# Fitting a minibinder to V-type ATP synthase subunit F

A surface that mixes oily side chains with charged ones poses a chemical problem: a binder has to cover the first kind without stranding the second away from water. Subunit F of the V-type ATP synthase from Thermoprotei offers such a surface, with leucines and isoleucines lying near arginines and exposed backbone.

The target sequence is MCELSIAAIGSSRLVESFSIIGARTVIVDDPKSEEGLAKVMEAIANYKTVIIEEEIYSNVKEKLESVLSGMRYPPLIVVVPDLKNRGTSRLKDLHELLSVAVGVRLKWPR

The starting binder, with three helices and 73 residues, is SPIARIRRRLEKALKRARSKEAVLRVLRRFFAEVFAELRRRRRKSGRPTRELEDESSDLLVFMAEVVLAVYRQ

In silico complex, binder last:
């Protein structure tokens, strides 16, 4: 079993899906708040990979990059788009794929 | 590209899965492949990588959507 050192930080429920690969998931209610910055800084100090939703990343980017540049072994940063902007365009395709392959009735999280 | 190949292989594997557990096992495997590719890219570039609109971000979101769809059953 791989002990993955992954944190996933976001404001949407999609972030919780990363728990399947062992990620510590962190929900930030207000991406513009000091809470978001604090959660990100805690994650980069404690995890080897940090997944961050786009809106949170954009609000902390300058501070984050400054801190990362000073780290000896910075984590891998992976920025993912907010589902609100993308997920609905794929809903039909995903439902069709899964319904054919496994017989699972797809329900979109939003 | 390596990410495009991963995506095609993932879609083929998902079509062959016959249970919720098989789908989740496929997803865990392919998450690991995507992260390995991202680490390889960072090693070559020498910087943390942010890829908001590239195909790797799109693939990660797709995989997360599959997980949510499965767990909402």

All structures and binding changes here are computed predictions, with nothing measured in the lab. Each step mutates the binder and compares it with the reference, the best design so far. Contact partners belong to the target unless stated otherwise.

## 1. Positions 42, 62 and 68

Do arginine 42 to tyrosine, phenylalanine 62 to tyrosine and leucine 68 to arginine weaken or strengthen binding? The binder's Arg42 hydrogen-bonds to the backbone of Pro74 and Pro75, its Phe62 touches Leu94, and its Leu68 touches Ser17.

Neither; predicted binding is steady, and the reference stays. Tyr42 gives up those bonds but still rests on Leu76, Tyr62 keeps Leu94, and Arg68 moves to Leu14. A new bond from the binder's Ala64 backbone to Ser17 may offset the losses.

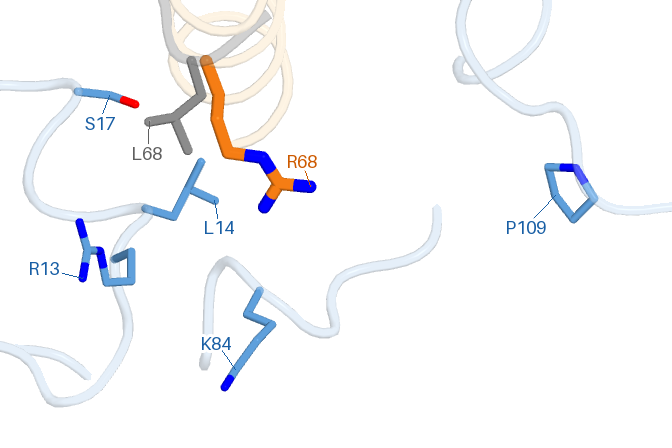
Leucine 68 to arginine near Arg13, Leu14 and Ser17, with the old side chain gray, the new one orange and target residues blue. Dashes in these pictures mark polar contacts in a single prediction; the text goes by what most predictions agree on, which may be fewer bonds.

## 2. Positions 28, 39, 52 and 64

Do arginine 28 to phenylalanine, arginine 39 to lysine, leucine 52 to valine and alanine 64 to tyrosine impair binding? Arg28 bonds to the backbone of Ile20 and Arg39 to Thr49, while Leu52 grazes Val79 and Ala64 sits against Leu14.

Yes, predicted binding is badly impaired. No reliable complex emerges, leaving no contacts to read. Crowding by the much larger Tyr64 is plausible, though any of the four could contribute.

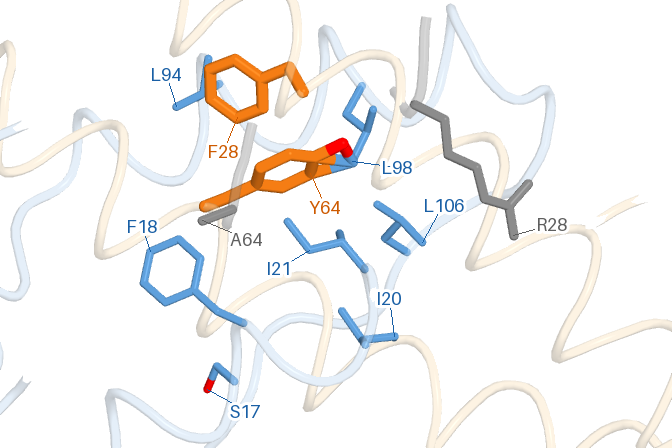
Alanine 64 to tyrosine and arginine 28 to phenylalanine, with the target's Ser17, Phe18, Ile20 and Ile21.

## 3. Positions 50, 51, 67 and 69

Arginine 50 to alanine, glutamate 51 to lysine, valine 67 to alanine and alanine 69 to serine: good idea or bad? Arg50 leans on Tyr57 and Val67 on Ser17 and Ile20; the other two contribute little contact.

Neither, really. Modelled binding holds steady, so the reference is unchanged. Ala67 loses Ile20, while Ala50 meets Leu76 and pairs its backbone with that of Ile77. Lys51 and Ser69 remain peripheral, and the small gains and losses may cancel.

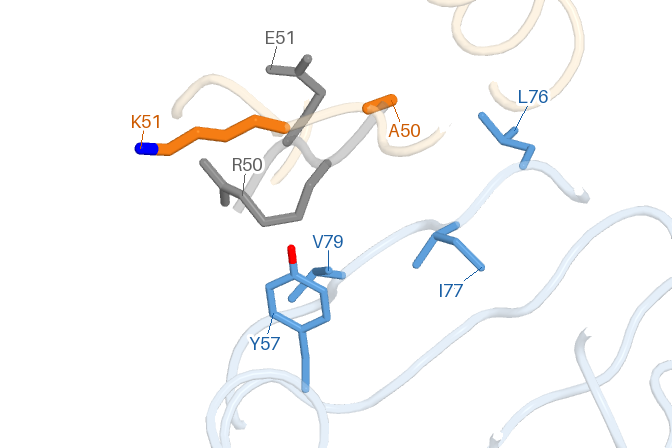
Arginine 50 to alanine and glutamate 51 to lysine, with the target's Tyr57, Leu76, Ile77 and Val79.

## 4. Position 31

What is the best estimate for phenylalanine 31 to methionine? The ring lies in the binder's second helix, against the target's hydrophobic Phe18, Ile20 and Ile21.

It strengthens binding greatly, by this estimate, and becomes the reference. Met31 keeps Phe18 and Ile21, the binder's Leu60 now reaches Phe18, and its Arg28 bonds to the backbone of Ile21. A slimmer, flexible side chain probably lets its neighbours settle closer while staying oily enough for the patch.

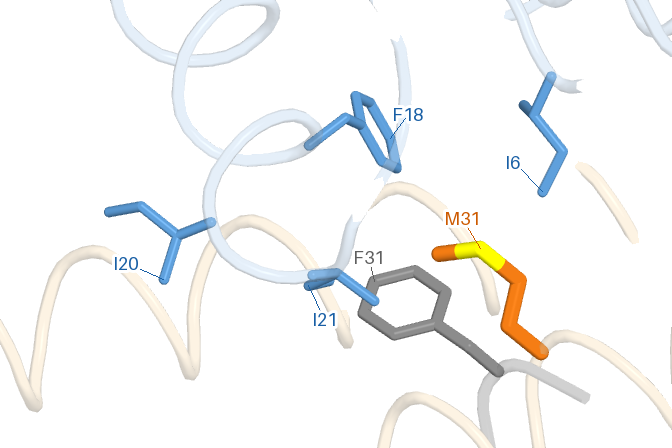
Phenylalanine 31 to methionine among the target's Ile6, Phe18, Ile20 and Ile21.

## 5. Position 42

Does arginine 42 to glutamine weaken or strengthen binding? This second-helix arginine donates hydrogen bonds to the backbone of Pro74 and Pro75.

It weakens predicted binding and is dropped. Gln42 touches Leu76 but makes neither bond, probably because it is too short. Those bonds seem useful here, although their loss was tolerated in step 1, with tyrosine and different accompanying residues.

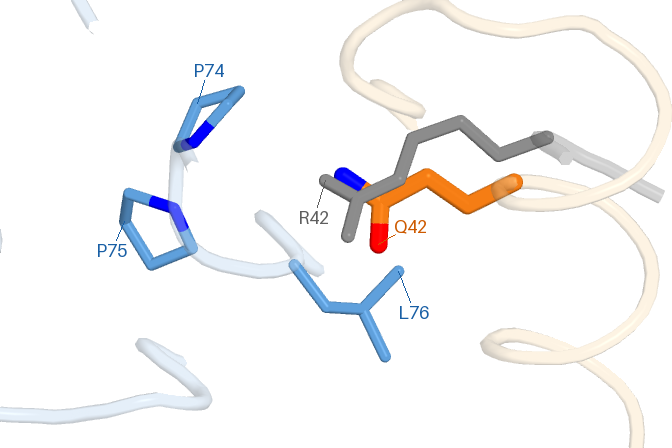
Arginine 42 to glutamine beside the target's Pro74, Pro75 and Leu76.

## 6. Positions 15, 57, 62 and 67

Do lysine 15 to arginine, serine 57 to glycine, phenylalanine 62 to aspartate and valine 67 to leucine impair binding? Lys15 brushes Ala101, Ser57 touches Val80, Phe62 touches Leu94, and Val67 covers Ser17, Ile20 and Ile21.

No, predicted binding improves, and all four join the reference. Asp62 forms a salt bridge with Arg86 and a hydrogen bond with Ser89. Arg15 lies along Leu94 and Leu97, Leu67 keeps the same partners, and Gly57 makes little contact. The binder's first helix also gains packing. An acid suits this arginine-bearing loop, but the step cannot apportion credit.

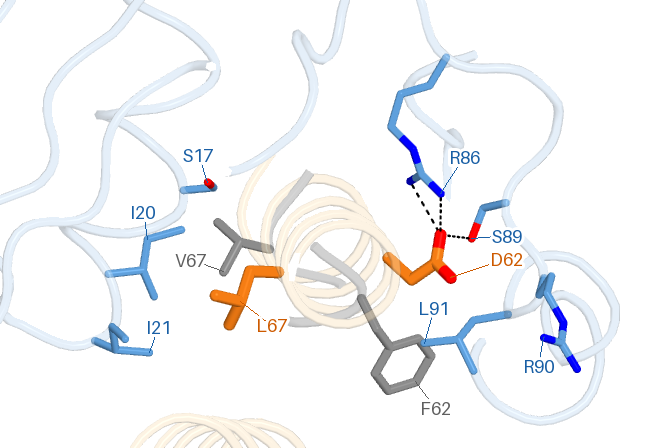
Valine 67 to leucine and phenylalanine 62 to aspartate, with target residues including Ser17, Ile20, Arg86 and Ser89.

## 7. Positions 18, 39 and 67

Are arginine 18 to tyrosine, arginine 39 to leucine and leucine 67 to glutamine a good idea? Arg18 skims Ala101, Arg39 bonds to Thr49 and the Lys48 backbone, and Leu67 contacts Ser17, Ile20 and Ile21.

A bad one; modelled binding drops sharply, and the reference stands. Tyr18 adds little, Gln67 bonds to Ser17 but loses Ile21, and Leu39 has no side-chain donor to maintain the arginine's bonds. That last loss is a reasonable suspect, though it is not isolated.

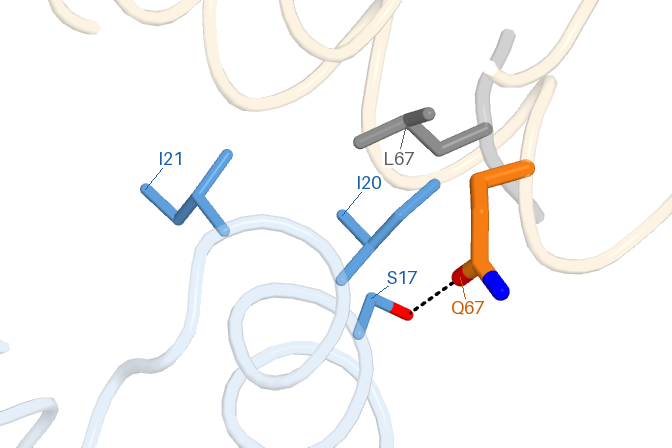
Leucine 67 to glutamine against the target's Ser17, Ile20 and Ile21.

## 8. Positions 10, 39, 62 and 73

What is the estimate for leucine 10 to proline, arginine 39 to asparagine, aspartate 62 to tryptophan and glutamine 73 to glutamate? Leu10 grazes Leu91, and Gln73 the stretch from Val104 to Leu106. Arg39 holds Lys48 and Thr49, and Asp62 holds Arg86 and Ser89.

They weaken binding severely, by this estimate, and the binder finds no dependable placement. Proline may disrupt the first helix, and tryptophan cannot form a salt bridge, but the causes cannot be separated.

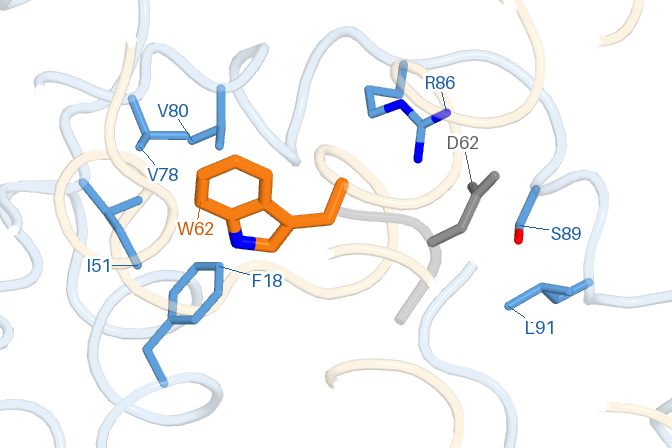
Aspartate 62 to tryptophan, laid onto the earlier design's pose, with target residues including Arg86, Ser89 and Leu91.

## 9. Positions 35, 45 and 67

Do phenylalanine 35 to leucine, serine 45 to asparagine and leucine 67 to phenylalanine weaken or strengthen binding? Phe35 spans Thr49, Ile51, Leu76 and Val78 on the target's strands. Ser45 has no lasting partner, and Leu67 sits on Ser17, Ile20 and Ile21.

They strengthen predicted binding, giving a new reference. Leu35 keeps only Val78, Phe67 keeps Ser17 and Ile20, and Asn45 stays free. Elsewhere, the binder's Met31 gains Ile20 and its Leu60 regains Phe18, so the benefit may lie in how the helices seat together.

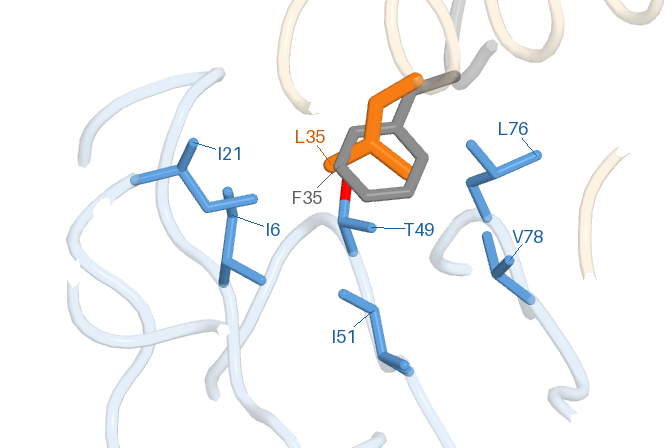
Phenylalanine 35 to leucine, with the target's Thr49, Ile51, Leu76 and Val78.

## 10. Positions 14, 28 and 68

Do leucine 14 to proline, arginine 28 to methionine and leucine 68 to methionine impair binding? The binder's Leu14 rests on Leu94 and Leu98, its Arg28 on Ile20, and its Leu68 on Arg13 and Pro109.

Yes, heavily in the prediction, so none is kept. Met28 retains Ile20, and Met68 trades Pro109 for the target's Leu14. Pro14 loses Leu94, as does the neighbouring Arg15, which would fit a proline distorting the first helix.

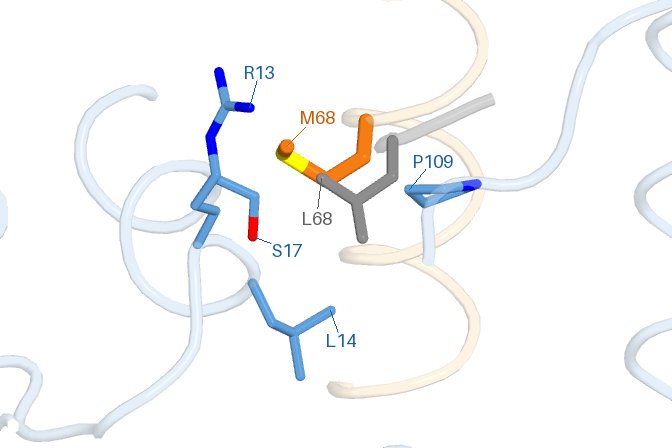
Leucine 68 to methionine near the target's Arg13, Leu14, Ser17 and Pro109.

## 11. Position 67

Phenylalanine 67 to asparagine: good idea or bad? The ring, late in the third helix, lies over Ser17 and Ile20.

Neither; computed binding barely moves, and the reference keeps phenylalanine. Asn67 touches both partners and adds a hydrogen bond to Ser17. This half-polar spot apparently accepts either chemistry, which suggests that glutamine here was not the main trouble in step 7.

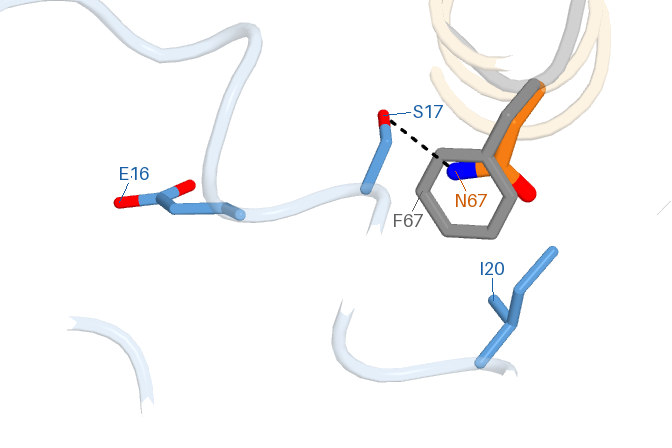
Phenylalanine 67 to asparagine beside the target's Glu16, Ser17 and Ile20.

## 12. Positions 31, 39, 58 and 60

What should we expect from methionine 31 to tyrosine, arginine 39 to valine, aspartate 58 to tryptophan and leucine 60 to isoleucine? Met31 covers Phe18, Ile20 and Ile21, Arg39 bonds to Thr49, Asp58 pairs with Arg86, and Leu60 touches Phe18 and Val80.

Much weaker binding, by this estimate, so the reference holds. Tyr31 adds a bond to Ser17 and Ile60 keeps its partners, but Val39 loses Thr49 and Trp58 replaces a salt bridge with packing. Lost polar bonds and renewed bulk at position 31 could both matter.

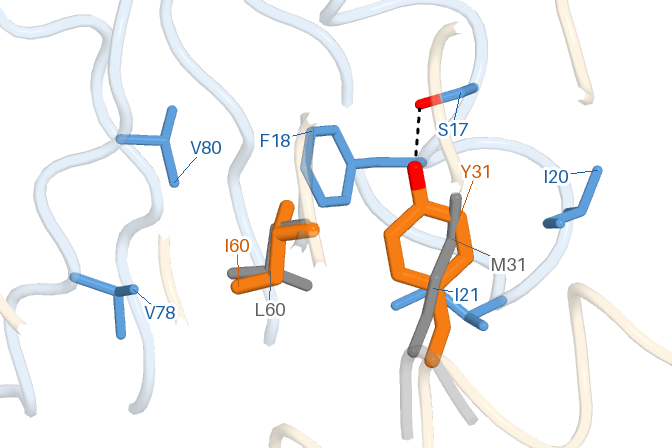
Methionine 31 to tyrosine and leucine 60 to isoleucine, with the target's Ser17, Phe18, Ile20 and Val80.

## 13. Position 60

Does leucine 60 to valine weaken or strengthen binding? This third-helix leucine nestles against Phe18 and Val80.

It weakens predicted binding drastically and is discarded. Val60 touches the same pair, so its own contacts do not explain the drop. However, the binder's Leu24, Arg28 and Met31 all lose Ile20. Valine, like the isoleucine in step 12, branches next to the backbone, which suits helices less well and may alter how they sit.

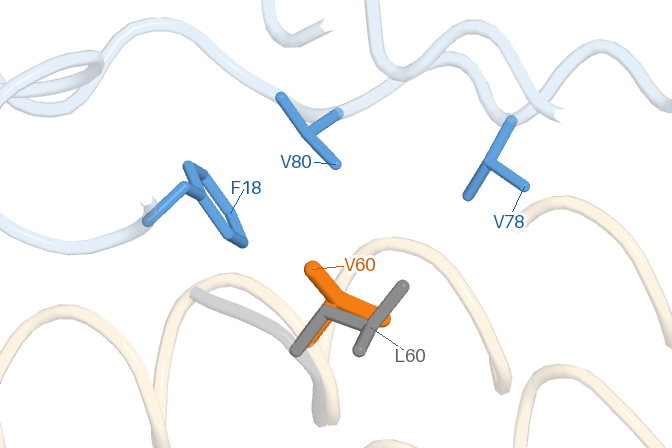
Leucine 60 to valine against the target's Phe18, Val78 and Val80.

## 14. Positions 31, 39 and 66

Do methionine 31 to arginine, arginine 39 to glutamate and valine 66 to phenylalanine impair binding? Met31 contacts Phe18, Ile20 and Ile21, Arg39 bonds to Thr49, and Val66 sits among Leu91, Leu98 and Trp108.

Yes, modelled binding falls steeply, leaving the reference in place. Arg31 retains only Ile21, Glu39 loses Thr49, and Phe66 exchanges Leu91 for Leu94. Putting a charge into the oily patch is probably costly, though the other mutations may share the blame.

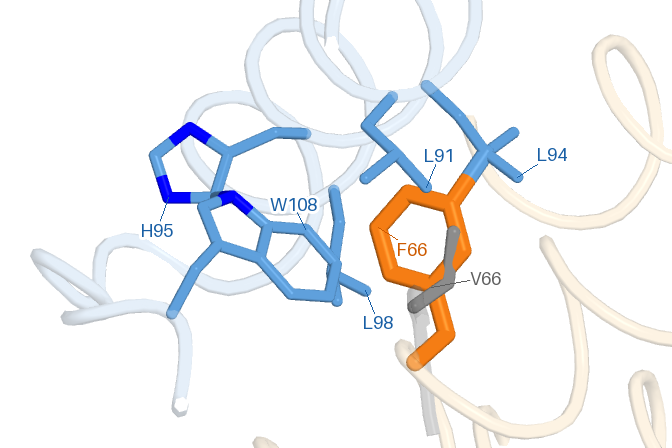
Valine 66 to phenylalanine among the target's Leu91, Leu94, Leu98 and Trp108.

## 15. Position 62

Is aspartate 62 to lysine a good idea or a bad one? Asp62 pairs with Arg86, bonds to Ser89 and touches Leu91.

A bad one; predicted binding drops, and aspartate stays. Lys62 only brushes Arg90 and Leu94, the binder shifts, and its first helix loses contacts with Arg90 and Leu91. A positive charge is probably unwelcome among these arginines, supporting a role for aspartate in step 6.

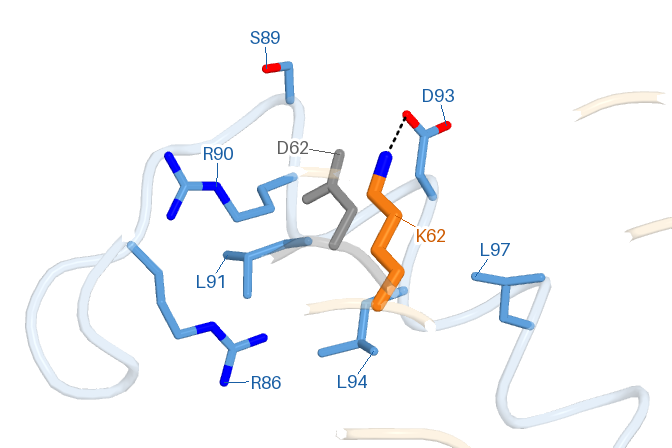
Aspartate 62 to lysine near the target's Arg86, Ser89, Arg90 and Leu91.

## 16. Positions 7, 10, 39 and 42

What is the best estimate for arginine 7 to glutamate, leucine 10 to serine, arginine 39 to glutamine and arginine 42 to methionine? Arg7 lies against the like-charged Arg90, Leu10 touches Leu91, Arg39 bonds to Thr49, and Arg42 bonds to the backbone of Pro74 and Pro75.

They weaken binding greatly, by this estimate, and are set aside. Glu7 forms no salt bridge, Ser10 loses contact, and Met42 packs without hydrogen bonding. Gln39 preserves the Thr49 bond, so the damage more likely comes from position 42 or the loosened first helix.

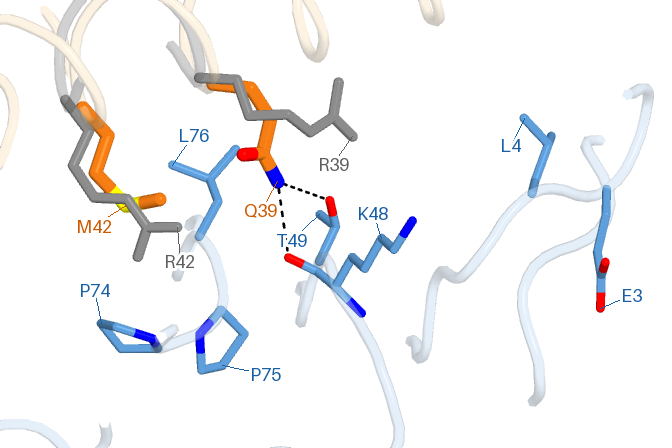
Arginine 42 to methionine and arginine 39 to glutamine, with the target's Lys48, Thr49, Pro74, Pro75 and Leu76.

## What this target wants

The best design comes from step 9 and carries the mutations of steps 4, 6 and 9. It is predicted to bind far better than the start, with a confidently modelled interface.

Its sequence is SPIARIRRRLEKALRRARSKEAVLRVLRRFMAEVLAELRRRRRKNGRPTRELEDESGDLLVDMAEVFLAVYRQ

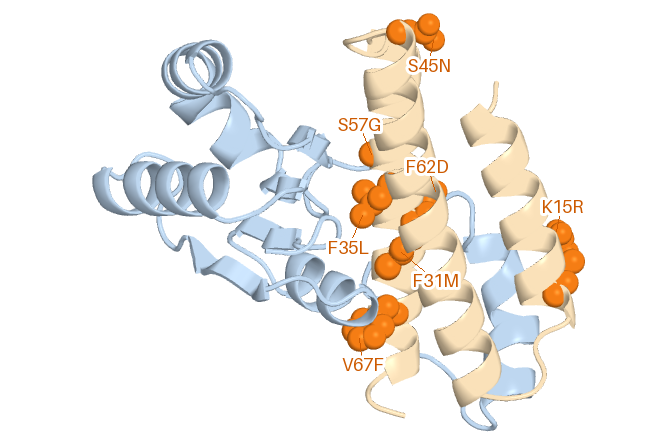
The final complex, with the target pale blue, the binder pale orange and side chains that differ from the start as orange spheres.

The predictions favor well-fitted hydrophobic side chains around the target's Phe18, Ile20 and Val80. The clearest evidence is for methionine over phenylalanine at binder position 31 and leucine over valine at 60. The binder's Leu10, Leu14 and Val66 cover the target's Leu91, Leu94 and Leu98, while position 67 accepts either a ring or a small amide.

Around that core, the predictions favor acids facing the target's Arg86, especially at binder position 62, and arginine at 42 to reach the backbone of Pro74 and Pro75. Arginine at 39 looks worth keeping: every design that replaces it fares much worse, though it is never changed alone.

They argue against lysine at 62 and early branching at 60. On the less certain evidence of combined mutations, they also discourage charge at 31, bulk at 64 and proline in the first helix.